Engineer: The target is a DUF7793 domain-containing protein from Thalassovita, possibly just one domain of it: MDGKPFIGTQPAEKQPGAPAVVKTIKTETTNTVLGEDGIIRVIMHPGSSEDLASAKAAIDALGKLCGGKKCPVIVDMAGTIGATQDARRYYSSEQATKQMSACAMLVGSPLSKVLCSFFLGLNKPRHPVQLFTSEPDAVAWLKGYQT

The starting minibinder is: SGKTEAEKKKELNDVMKIPAVTFAKDAYEDNPESFNELTDEYIKEGIKKFDNISDLLGGYSEKQIAEAKDYFLEQLKKQIEELKNQ

Backbone model:
């Protein structure tokens, strides 16, 4: 990847009115935000590319925000340009997925949804994952996974 | 509405090159010593992976999806051949 965003990287439809922020943890590749709605939002930095080290840092940030329980997660994919095979495998591993009740992946277009679905088939996650082009739809789906 | 058939075809083909290249490189990384012996298996698995996502290609005709599959396979085979020669 030559530093260009993932193909079809228009932002997903966003929910009107963001929830109040409880806490934010920043890593080299992500801003990870816990909202008052109990949903963690992981925002990939523009032009980000992930390796195993950055993937572990992102999951560590998520785990700190979760406080030892499973949280529903939204990942905003708009900024990412890719991830190494070991990073993708780490994200689907038991160590990473045990901290999430479910993951909604926000993509900006139907073609980005197809690409992400292909990659999920290569590294099947151990928790519920679904792709969305609309944040309101993702939030509605994640309500079934809040404890 | 507003996109020509040629524009839709190019868009879909450009998108399908990425997973073809990535799939082949992942396979090589996993089994570099056995890669050359497993290339037929990788092609069969690649076809299965494409078929698993083809239902998500709403807005494209059956002909466009079939052409994208042919392009995906062409790119997959090309990448496999390049990796065999490393």
């Amino acid at each position: 990847m030559d530093g260009k965003p993932f193909i079809g990287t228009q932002p997903a439809e966003k929910q009107p009115g963001a929830p109040a922020v409880v806490k934010t943890i920043k890593t080299e590749t992500t801003n990870t935000v816990l909202g008052e709605d109990g949903i963690i939002r992981v925002i990939m930095h523009p032009g980000s590319s992930e390796d195993l080290a950055s993937a572990k840092a992102a999951i560590d940030a998520l785990g700190k925000l979760c406080g030892g329980k499973k949280c529903p997660v939204i990942v905003d994919m708009a900024g990412t340009i890719g991830a190494t095979q070991d990073a993708r495998r780490y994200y689907s591993s038991e160590q990473a997925t045990k901290q999430m009740s479910a993951c909604a992946m926000l993509v900006g277009s139907p073609l980005s949804k197809v690409l992400c679905s292909f990659f999920l088939g290569l590294n099947k996650p151990r928790h519920p994952v679904q792709l969305f082009t609309s944040e309101p739809d993702a939030v509605a789906w994640l309500k079934g996974y809040q404890t | 509405s507003g996109k020509t058939e040629a524009e839709k075809k190019k868009e879909l083909n450009d998108v399908m090159k990425i997973p073809a290249v990535t799939f082949a490189k992942d396979a090589y990384e996993d089994n570099p010593e056995s890669f050359n012996e497993l290339t037929d298996e990788y092609i069969k698995e690649g076809i299965k992976k494409f078929d698993n996502i083809s239902d998500l290609l709403g807005g494209y005709s059956e002909k466009q999806i079939a052409e994208a599959k042919d392009y995906f396979l062409e790119q997959l085979k090309k990448q496999i051949e390049e990796l065999k020669n490393q």

Analyst: Every structure and outcome here is computed by a structural model, so each is plausible but unconfirmed by measurement.

Engineer: The first candidate makes the binder swaps Phe23Trp, Leu57Phe and Phe72Leu. Both phenylalanines rest on the target's Phe118, Phe23 also meets Leu122, and Leu57 touches Val114.

Analyst: Predicted binding is greatly reduced, and no reliable complex emerges. Resizing these hydrophobic side chains together may spoil their fit against the target helix.

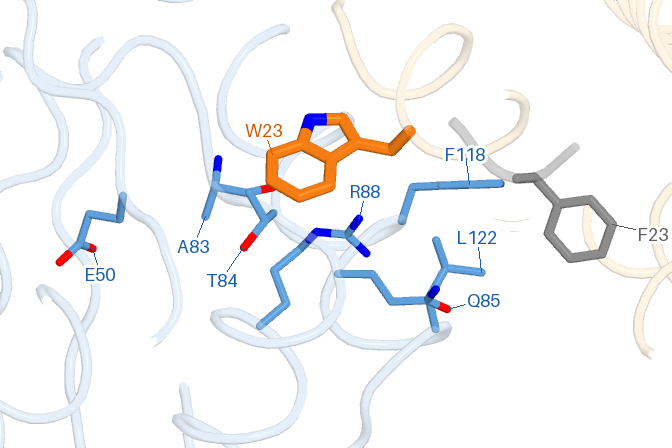
Phe23Trp is overlaid on the earlier pose near target Phe118 and Leu122, with the old side chain gray, the new one orange and target residues blue. Each close-up shows one of several predicted models, with close polar atoms joined by dashes; the text counts only contacts that most of the models share.

Engineer: What about Pro19Glu, Leu57Tyr and Tyr60Ser? Pro19 lies against target Leu115 and Phe118, Leu57 against Val114, and Tyr60 against Leu111.

Analyst: The set is predicted to be severely damaging, leaving the binder's placement uncertain. Glutamate brings charge to an oily patch and serine gives up an aromatic ring, either of which could hurt.

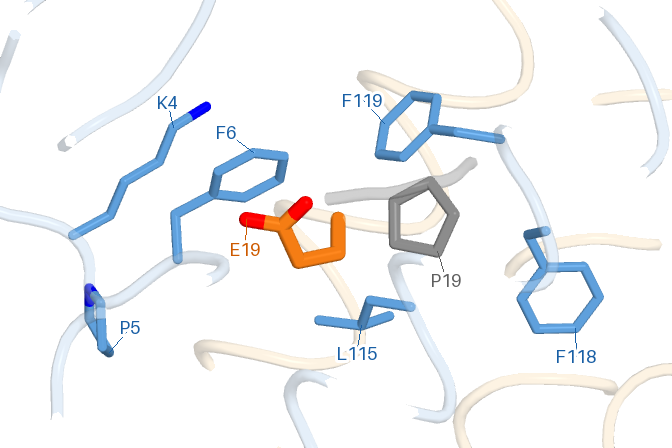
Pro19Glu is shown near target Leu115, Phe118 and Phe119.

Engineer: Take Phe23Tyr, Asp26Ser and Asp30Asn. Phe23 covers target Phe118 and Leu122. Asp26 touches Gln85 and forms a salt bridge with Arg88, while Asp30 pairs with Arg89.

Analyst: Predicted affinity falls steeply, with no trustworthy pose. Neutral replacements cannot form those salt bridges, and tyrosine's hydroxyl may be awkward to bury.

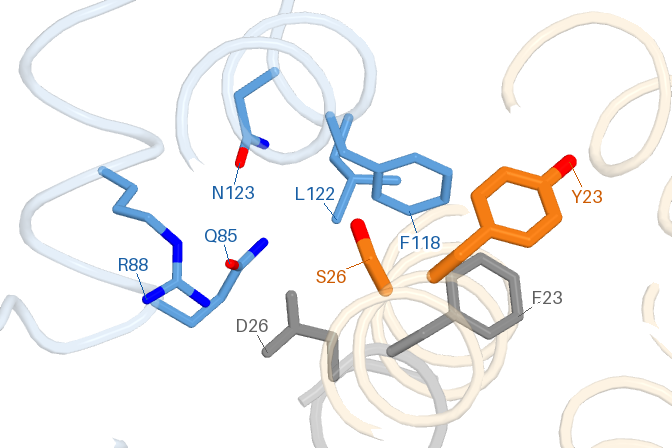
Asp26Ser and Phe23Tyr appear with target Gln85, Arg88, Phe118 and Leu122.

Engineer: And Ile18Val, Phe23Val and Lys49Gln? Ile18 meets target Phe119. Phe23 and Lys49 both contact Phe118 and Leu122, and the lysine hydrogen-bonds to Gly121's backbone.

Analyst: Predicted binding is reduced. Val23 keeps its partners, but Val18 only grazes Phe119 and Gln49 retains just Phe118. The binder's Glu29 also loses its hydrogen bond to Gln85. The smaller side chains probably cover the surface less well.

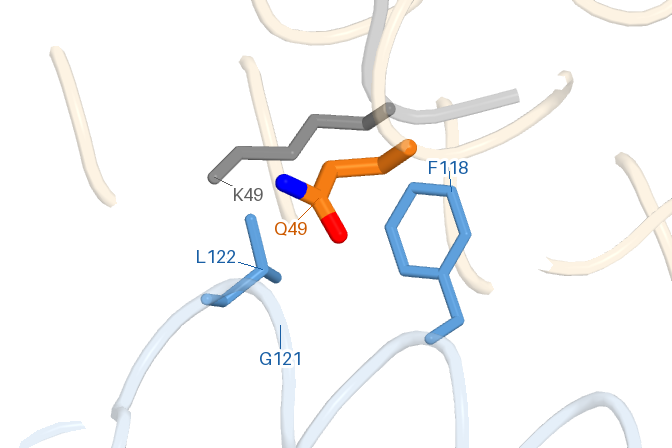
Lys49Gln sits beside target Phe118, Gly121 and Leu122.

Engineer: Next come Glu11Asp, Phe50Tyr and Leu56Ile. Glu11 leans on target Leu111, Phe50 brushes Phe118, and Leu56 skims Val114 and Ser117.

Analyst: Predicted affinity falls. Ile56 settles against Ser117, while Asp11 hardly reaches Leu111 and Tyr50 has no lasting target contact. These modest shifts don't reveal the cause.

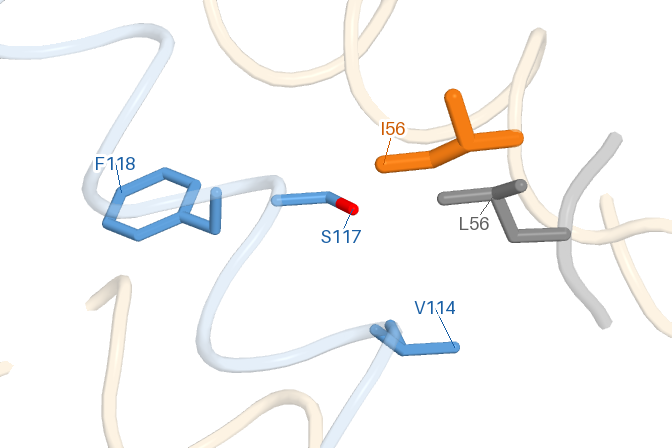
Leu56Ile is drawn with target Val114, Ser117 and Phe118.

Engineer: How do Pro19Met, Lys49Arg and Ile53Val fare? Pro19, in the first helix, touches target Leu115 and Phe118. In the second, Lys49 contacts Phe118, Leu122 and Gly121's backbone, and Ile53 contacts Val114, Ser117 and Phe118.

Analyst: Predicted binding is greatly improved, and this becomes the incumbent. Arg49 and Val53 keep their predecessors' partners, and Met19 lies on Phe118. The binder's Glu11 loosens from Leu111, and Glu29 loses its bond to Gln85. Contacts alone don't explain the gain. Replacing proline may steady the helix while keeping the site hydrophobic, but no swap is isolated.

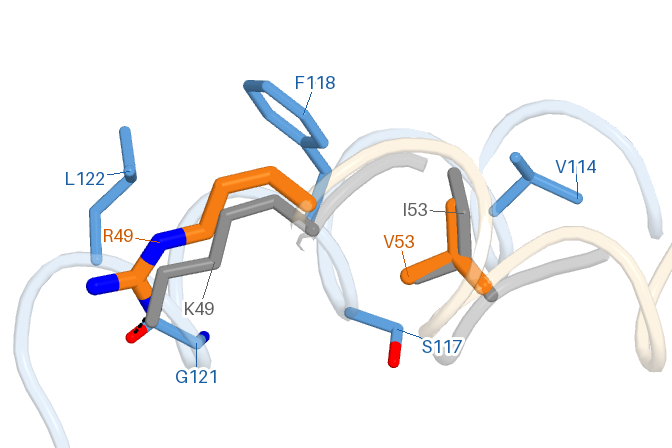
Lys49Arg and Ile53Val face target Val114, Ser117, Phe118, Gly121 and Leu122.

Engineer: From there, consider Glu11Trp, Glu29Ile and Arg49Met. The glutamates only graze target Leu111 and Gln85, respectively. Arg49 rests on Phe118 and Leu122 and bonds to Gly121's backbone.

Analyst: Together they are predicted to be damaging. Trp11 presses on Leu111, Ile29 on Gln85, and Met49 on Phe118, Gly121 and Leu122. However, the backbone bond disappears and the binder's Phe72 leaves Phe118. Added hydrophobic contact at the edges apparently fails to compensate.

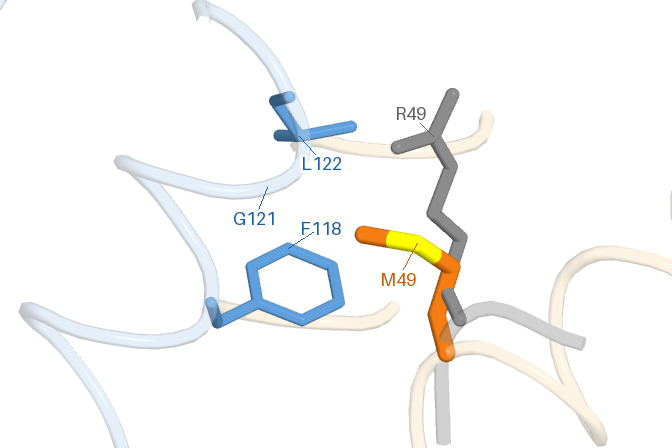
Arg49Met appears alongside target Phe118, Gly121 and Leu122.

Engineer: What if those same residues, with the same contacts, change by Glu11Asp, Glu29Asn and Arg49His?

Analyst: Predicted affinity rises, making this the new incumbent. Asn29 hydrogen-bonds to target Gln85, and Asp11 still only brushes Leu111. His49 lies on Phe118 and Leu122 without bonding to Gly121, so that bond looks dispensable. The amide pairing and histidine's compact ring could each help.

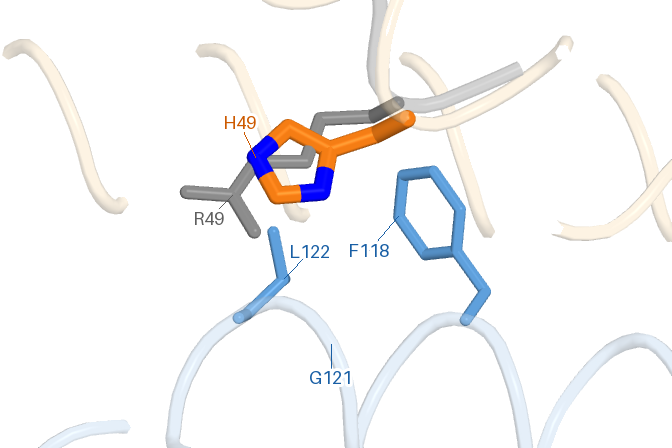
Arg49His is shown against target Phe118, Gly121 and Leu122.

Engineer: Now Gly2Asn, Ser34Asp and His49Arg. Neither Gly2 nor Ser34 consistently touches the target, while His49 meets its Phe118 and Leu122.

Analyst: Predicted binding is reduced. Arg49 keeps those partners, lies against Gly121 and restores the backbone bond, while Asn2 and Asp34 stay uninvolved. The interface offers no clear explanation.

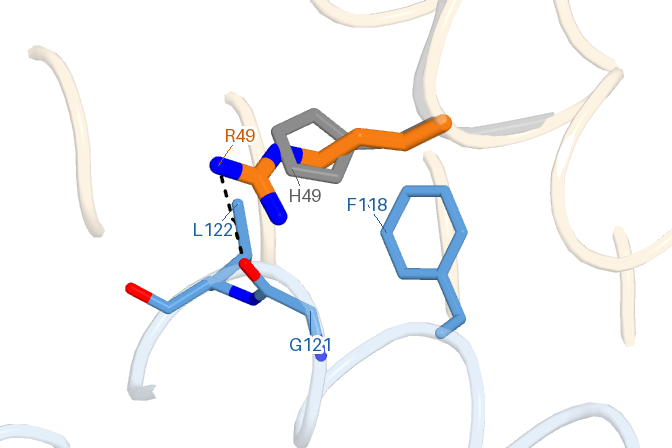
His49Arg is drawn near target Phe118, Gly121 and Leu122.

Engineer: How about Thr22Ala, Asp26Lys and Leu56Phe? Thr22 touches target Phe119, and Leu56 now rests on Val114. Asp26 pairs with Arg88 and contacts Gln85, bonding to it through its own backbone.

Analyst: Predicted affinity falls sharply. Lys26 turns to Leu122 and Asn123, bonding to Leu122's backbone, and the binder's Asn29 and Asp30 lose their hydrogen bonds to Gln85. Ala22 keeps Phe119, and Phe56 spreads across Lys113, Val114 and Ser117. Reversing the charge beside Arg88 probably disrupts the polar network.

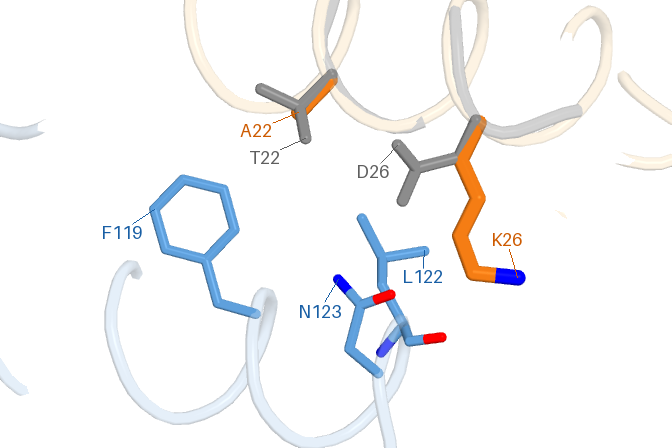
Asp26Lys and Thr22Ala appear near target Phe119, Leu122 and Asn123, with the old binder overlaid on the new pose.

Engineer: Suppose Gly2Asn and His49Arg come with Leu56Asp. Gly2 has no regular target partner, His49 contacts Phe118 and Leu122, and Leu56 contacts Val114.

Analyst: That is predicted to be damaging. Arg49 again bonds to Gly121's backbone, and Asp56 trades Val114 for a hydrogen bond to Ser117, perhaps a poor exchange. Histidine may suit position 49 better here, but both returns to arginine also carry Gly2Asn, which makes no lasting target contact yet cannot be excluded.

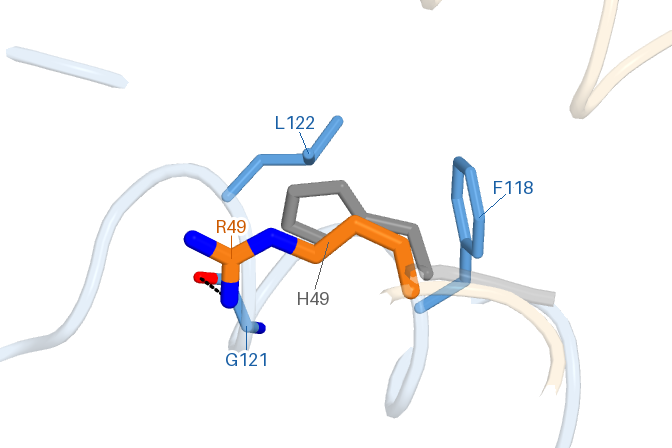
His49Arg sits next to target Phe118, Gly121 and Leu122.

Engineer: What happens with Val15Tyr, Asp26Gln and Phe50Pro? Val15 nestles against target Leu111 and Leu115, Asp26 engages Gln85 and Arg88, and Phe50 skims Phe118.

Analyst: Predicted binding is drastically reduced, without a dependable pose. Tyrosine could crowd the leucines, glutamine lacks the charge for Arg88, and proline may distort the second helix.

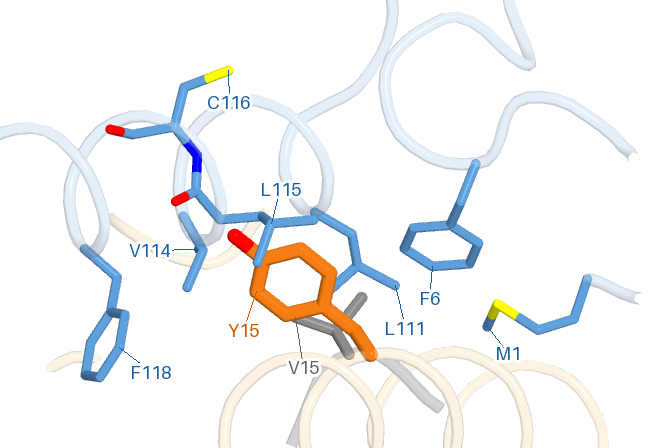
Val15Tyr is overlaid on the earlier pose near target Leu111, Val114 and Leu115.

Engineer: Then Met19Asp, Phe50Tyr and Leu56Met? Met19 lies on target Phe118, Phe50 just reaches it, and Leu56 touches Val114.

Analyst: Predicted affinity falls a long way, and the docking becomes uncertain. Asp19 is a plausible cause: like glutamate earlier, it puts an acid beside an aromatic ring, though neither comes alone.

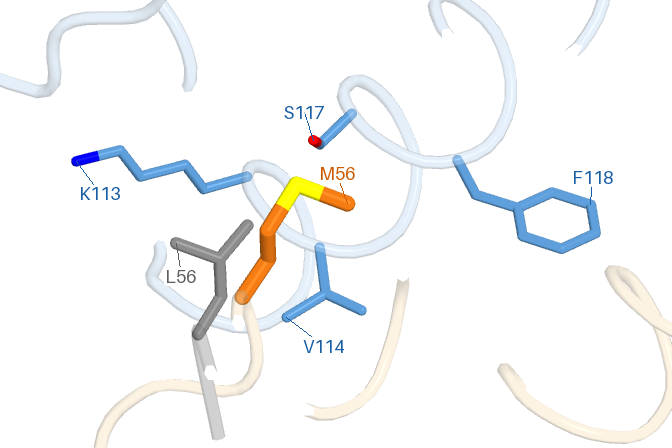
Leu56Met is overlaid on the earlier pose beside target Lys113, Val114, Ser117 and Phe118.

Engineer: Consider Thr22His, Asp30Gln and Phe72Ile. Thr22 meets target Phe119, Asp30 bonds to Gln85 and pairs with Arg89, and Phe72 reaches Phe118 from the third helix.

Analyst: The combination is predicted to be highly damaging. His22 stays on Phe119, but Gln30 and Ile72 both lose sustained target contact. Probably the missing charge, the missing ring or both are responsible.

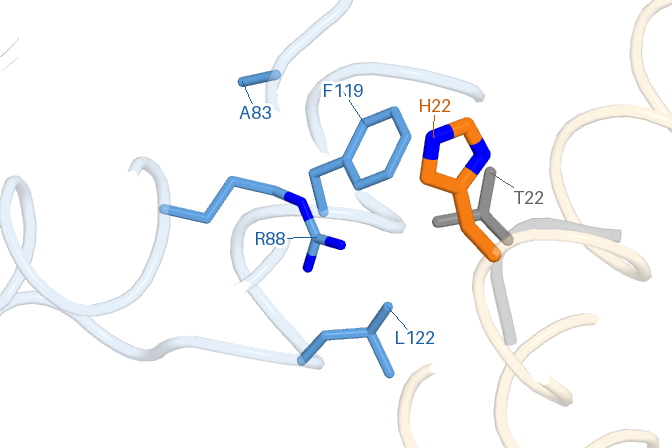
Thr22His is shown with target Arg88, Phe119 and Leu122.

Engineer: And Leu12Val, Asp14Pro and Asn29Asp? Leu12 grazes target Leu111, Asp14 has no stable target contact, and Asn29 hydrogen-bonds to Gln85.

Analyst: Predicted binding is reduced. Val12 closes on Leu111, but Asp29 only brushes Gln85. Losing that bond could matter, as could Pro14, which remains uninvolved with the target but may strain the first helix.

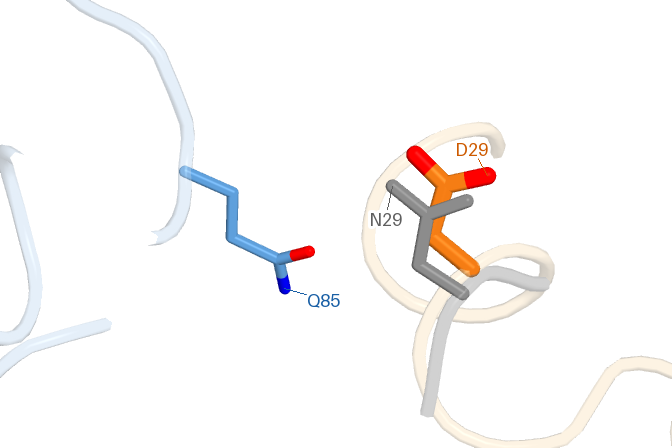
Asn29Asp is drawn beside target Gln85.

Engineer: What of Asp26Ala, Phe50Met and Leu56Phe? Asp26 holds target Gln85 and Arg88, Phe50 lightly touches Phe118, and Leu56 rests on Val114.

Analyst: Predicted affinity falls markedly. Ala26 disengages, and Met50 remains marginal. Phe56 spans Lys113, Val114 and Ser117, while the binder's Met19 gains Val114 and Leu115 and His49 gains Gly121. The extra packing seems unable to replace the salt bridge, although Phe56 itself could be harmful.

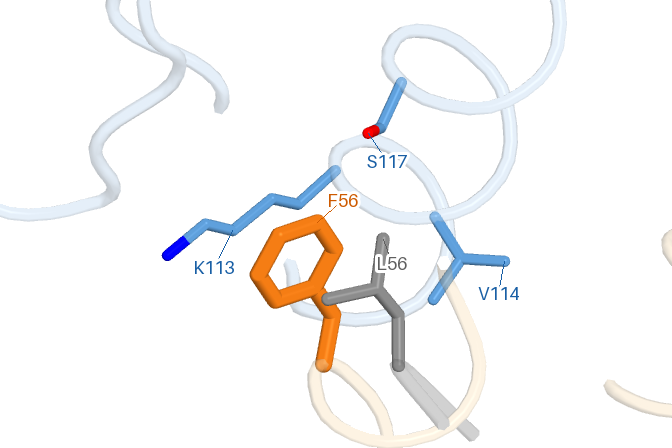
Leu56Phe appears against target Lys113, Val114 and Ser117.

Engineer: Take Asp26Phe, Asn29Tyr and Leu56Tyr. Asp26 and Asn29 both bond to target Gln85, Asp26 also pairs with Arg88, and Leu56 meets Val114.

Analyst: They are predicted to be very damaging, and no convincing arrangement appears. Bulky rings probably fit poorly where short polar side chains meet Gln85 and Arg88.

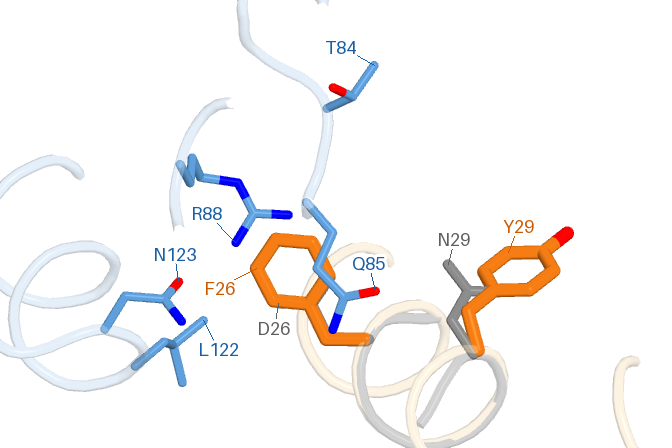
Asp26Phe and Asn29Tyr are overlaid on the earlier pose near target Gln85 and Arg88.

Engineer: How about Ile18Met, Leu56Pro and Leu57Met? Ile18 now contacts target Met1 and Leu115, and both leucines touch Val114.

Analyst: Predicted binding is strongly reduced. Met18 keeps only Leu115, Pro56 and Met57 stay on Val114, and the binder's Asn29 loses its bond to Gln85. Those changes hardly explain so large a drop, though proline may disturb the second helix.

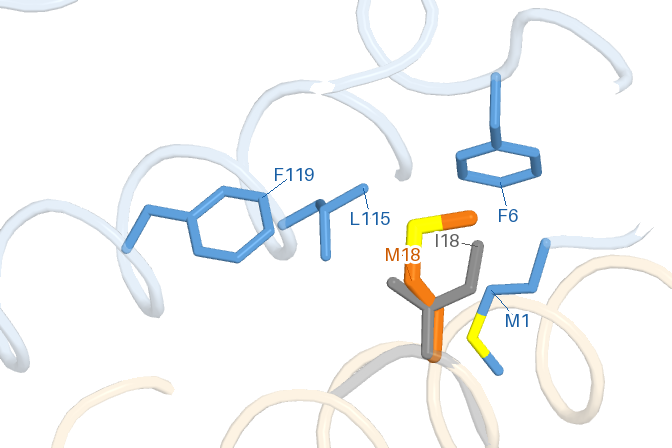
Ile18Met is shown among target Met1, Phe6, Leu115 and Phe119.

Engineer: Which design comes out best overall?

Analyst: The incumbent carrying Glu11Asp, Pro19Met, Glu29Asn, Lys49His and Ile53Val. Its interface is modelled with confidence, and predicted binding is greatly improved over the start. Its sequence is: SGKTEAEKKKDLNDVMKIMAVTFAKDAYNDNPESFNELTDEYIKEGIKHFDNVSDLLGGYSEKQIAEAKDYFLEQLKKQIEELKNQ

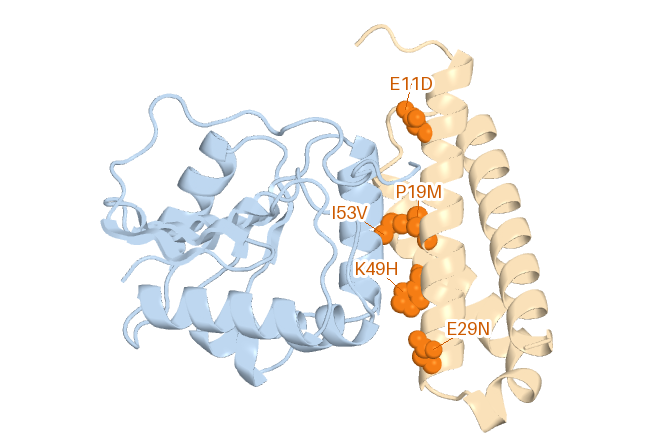
The whole final complex shows the target in pale blue and the binder in pale orange, with side chains that differ from the start as orange spheres.

Engineer: What does this target want from a binder?

Analyst: The predictions favor hydrophobic cover for the target helix running from Leu111 to Leu122. Its Phe118 is central, surrounded by the binder's Met19, Phe23, Val53 and Phe72, plus the compact ring of His49. The binder's Val15, Ile18, Leu56, Leu57 and Tyr60 cover the end bearing Leu111, Val114 and Leu115, and Thr22 meets Phe119.

Beside that patch, they favor short polar side chains: binder Asp26 and Asp30 for target Arg88 and Arg89, and Asn29 for Gln85. Every candidate replacing either aspartate suffers a large fall in predicted affinity.

They disfavor acids at binder position 19, resizing Phe23 or Phe72, aromatic rings at 56 or 57, and new prolines within helices. Because the swaps always come in groups, these preferences are inferences, and extra contacts alone are no assurance of better predicted binding.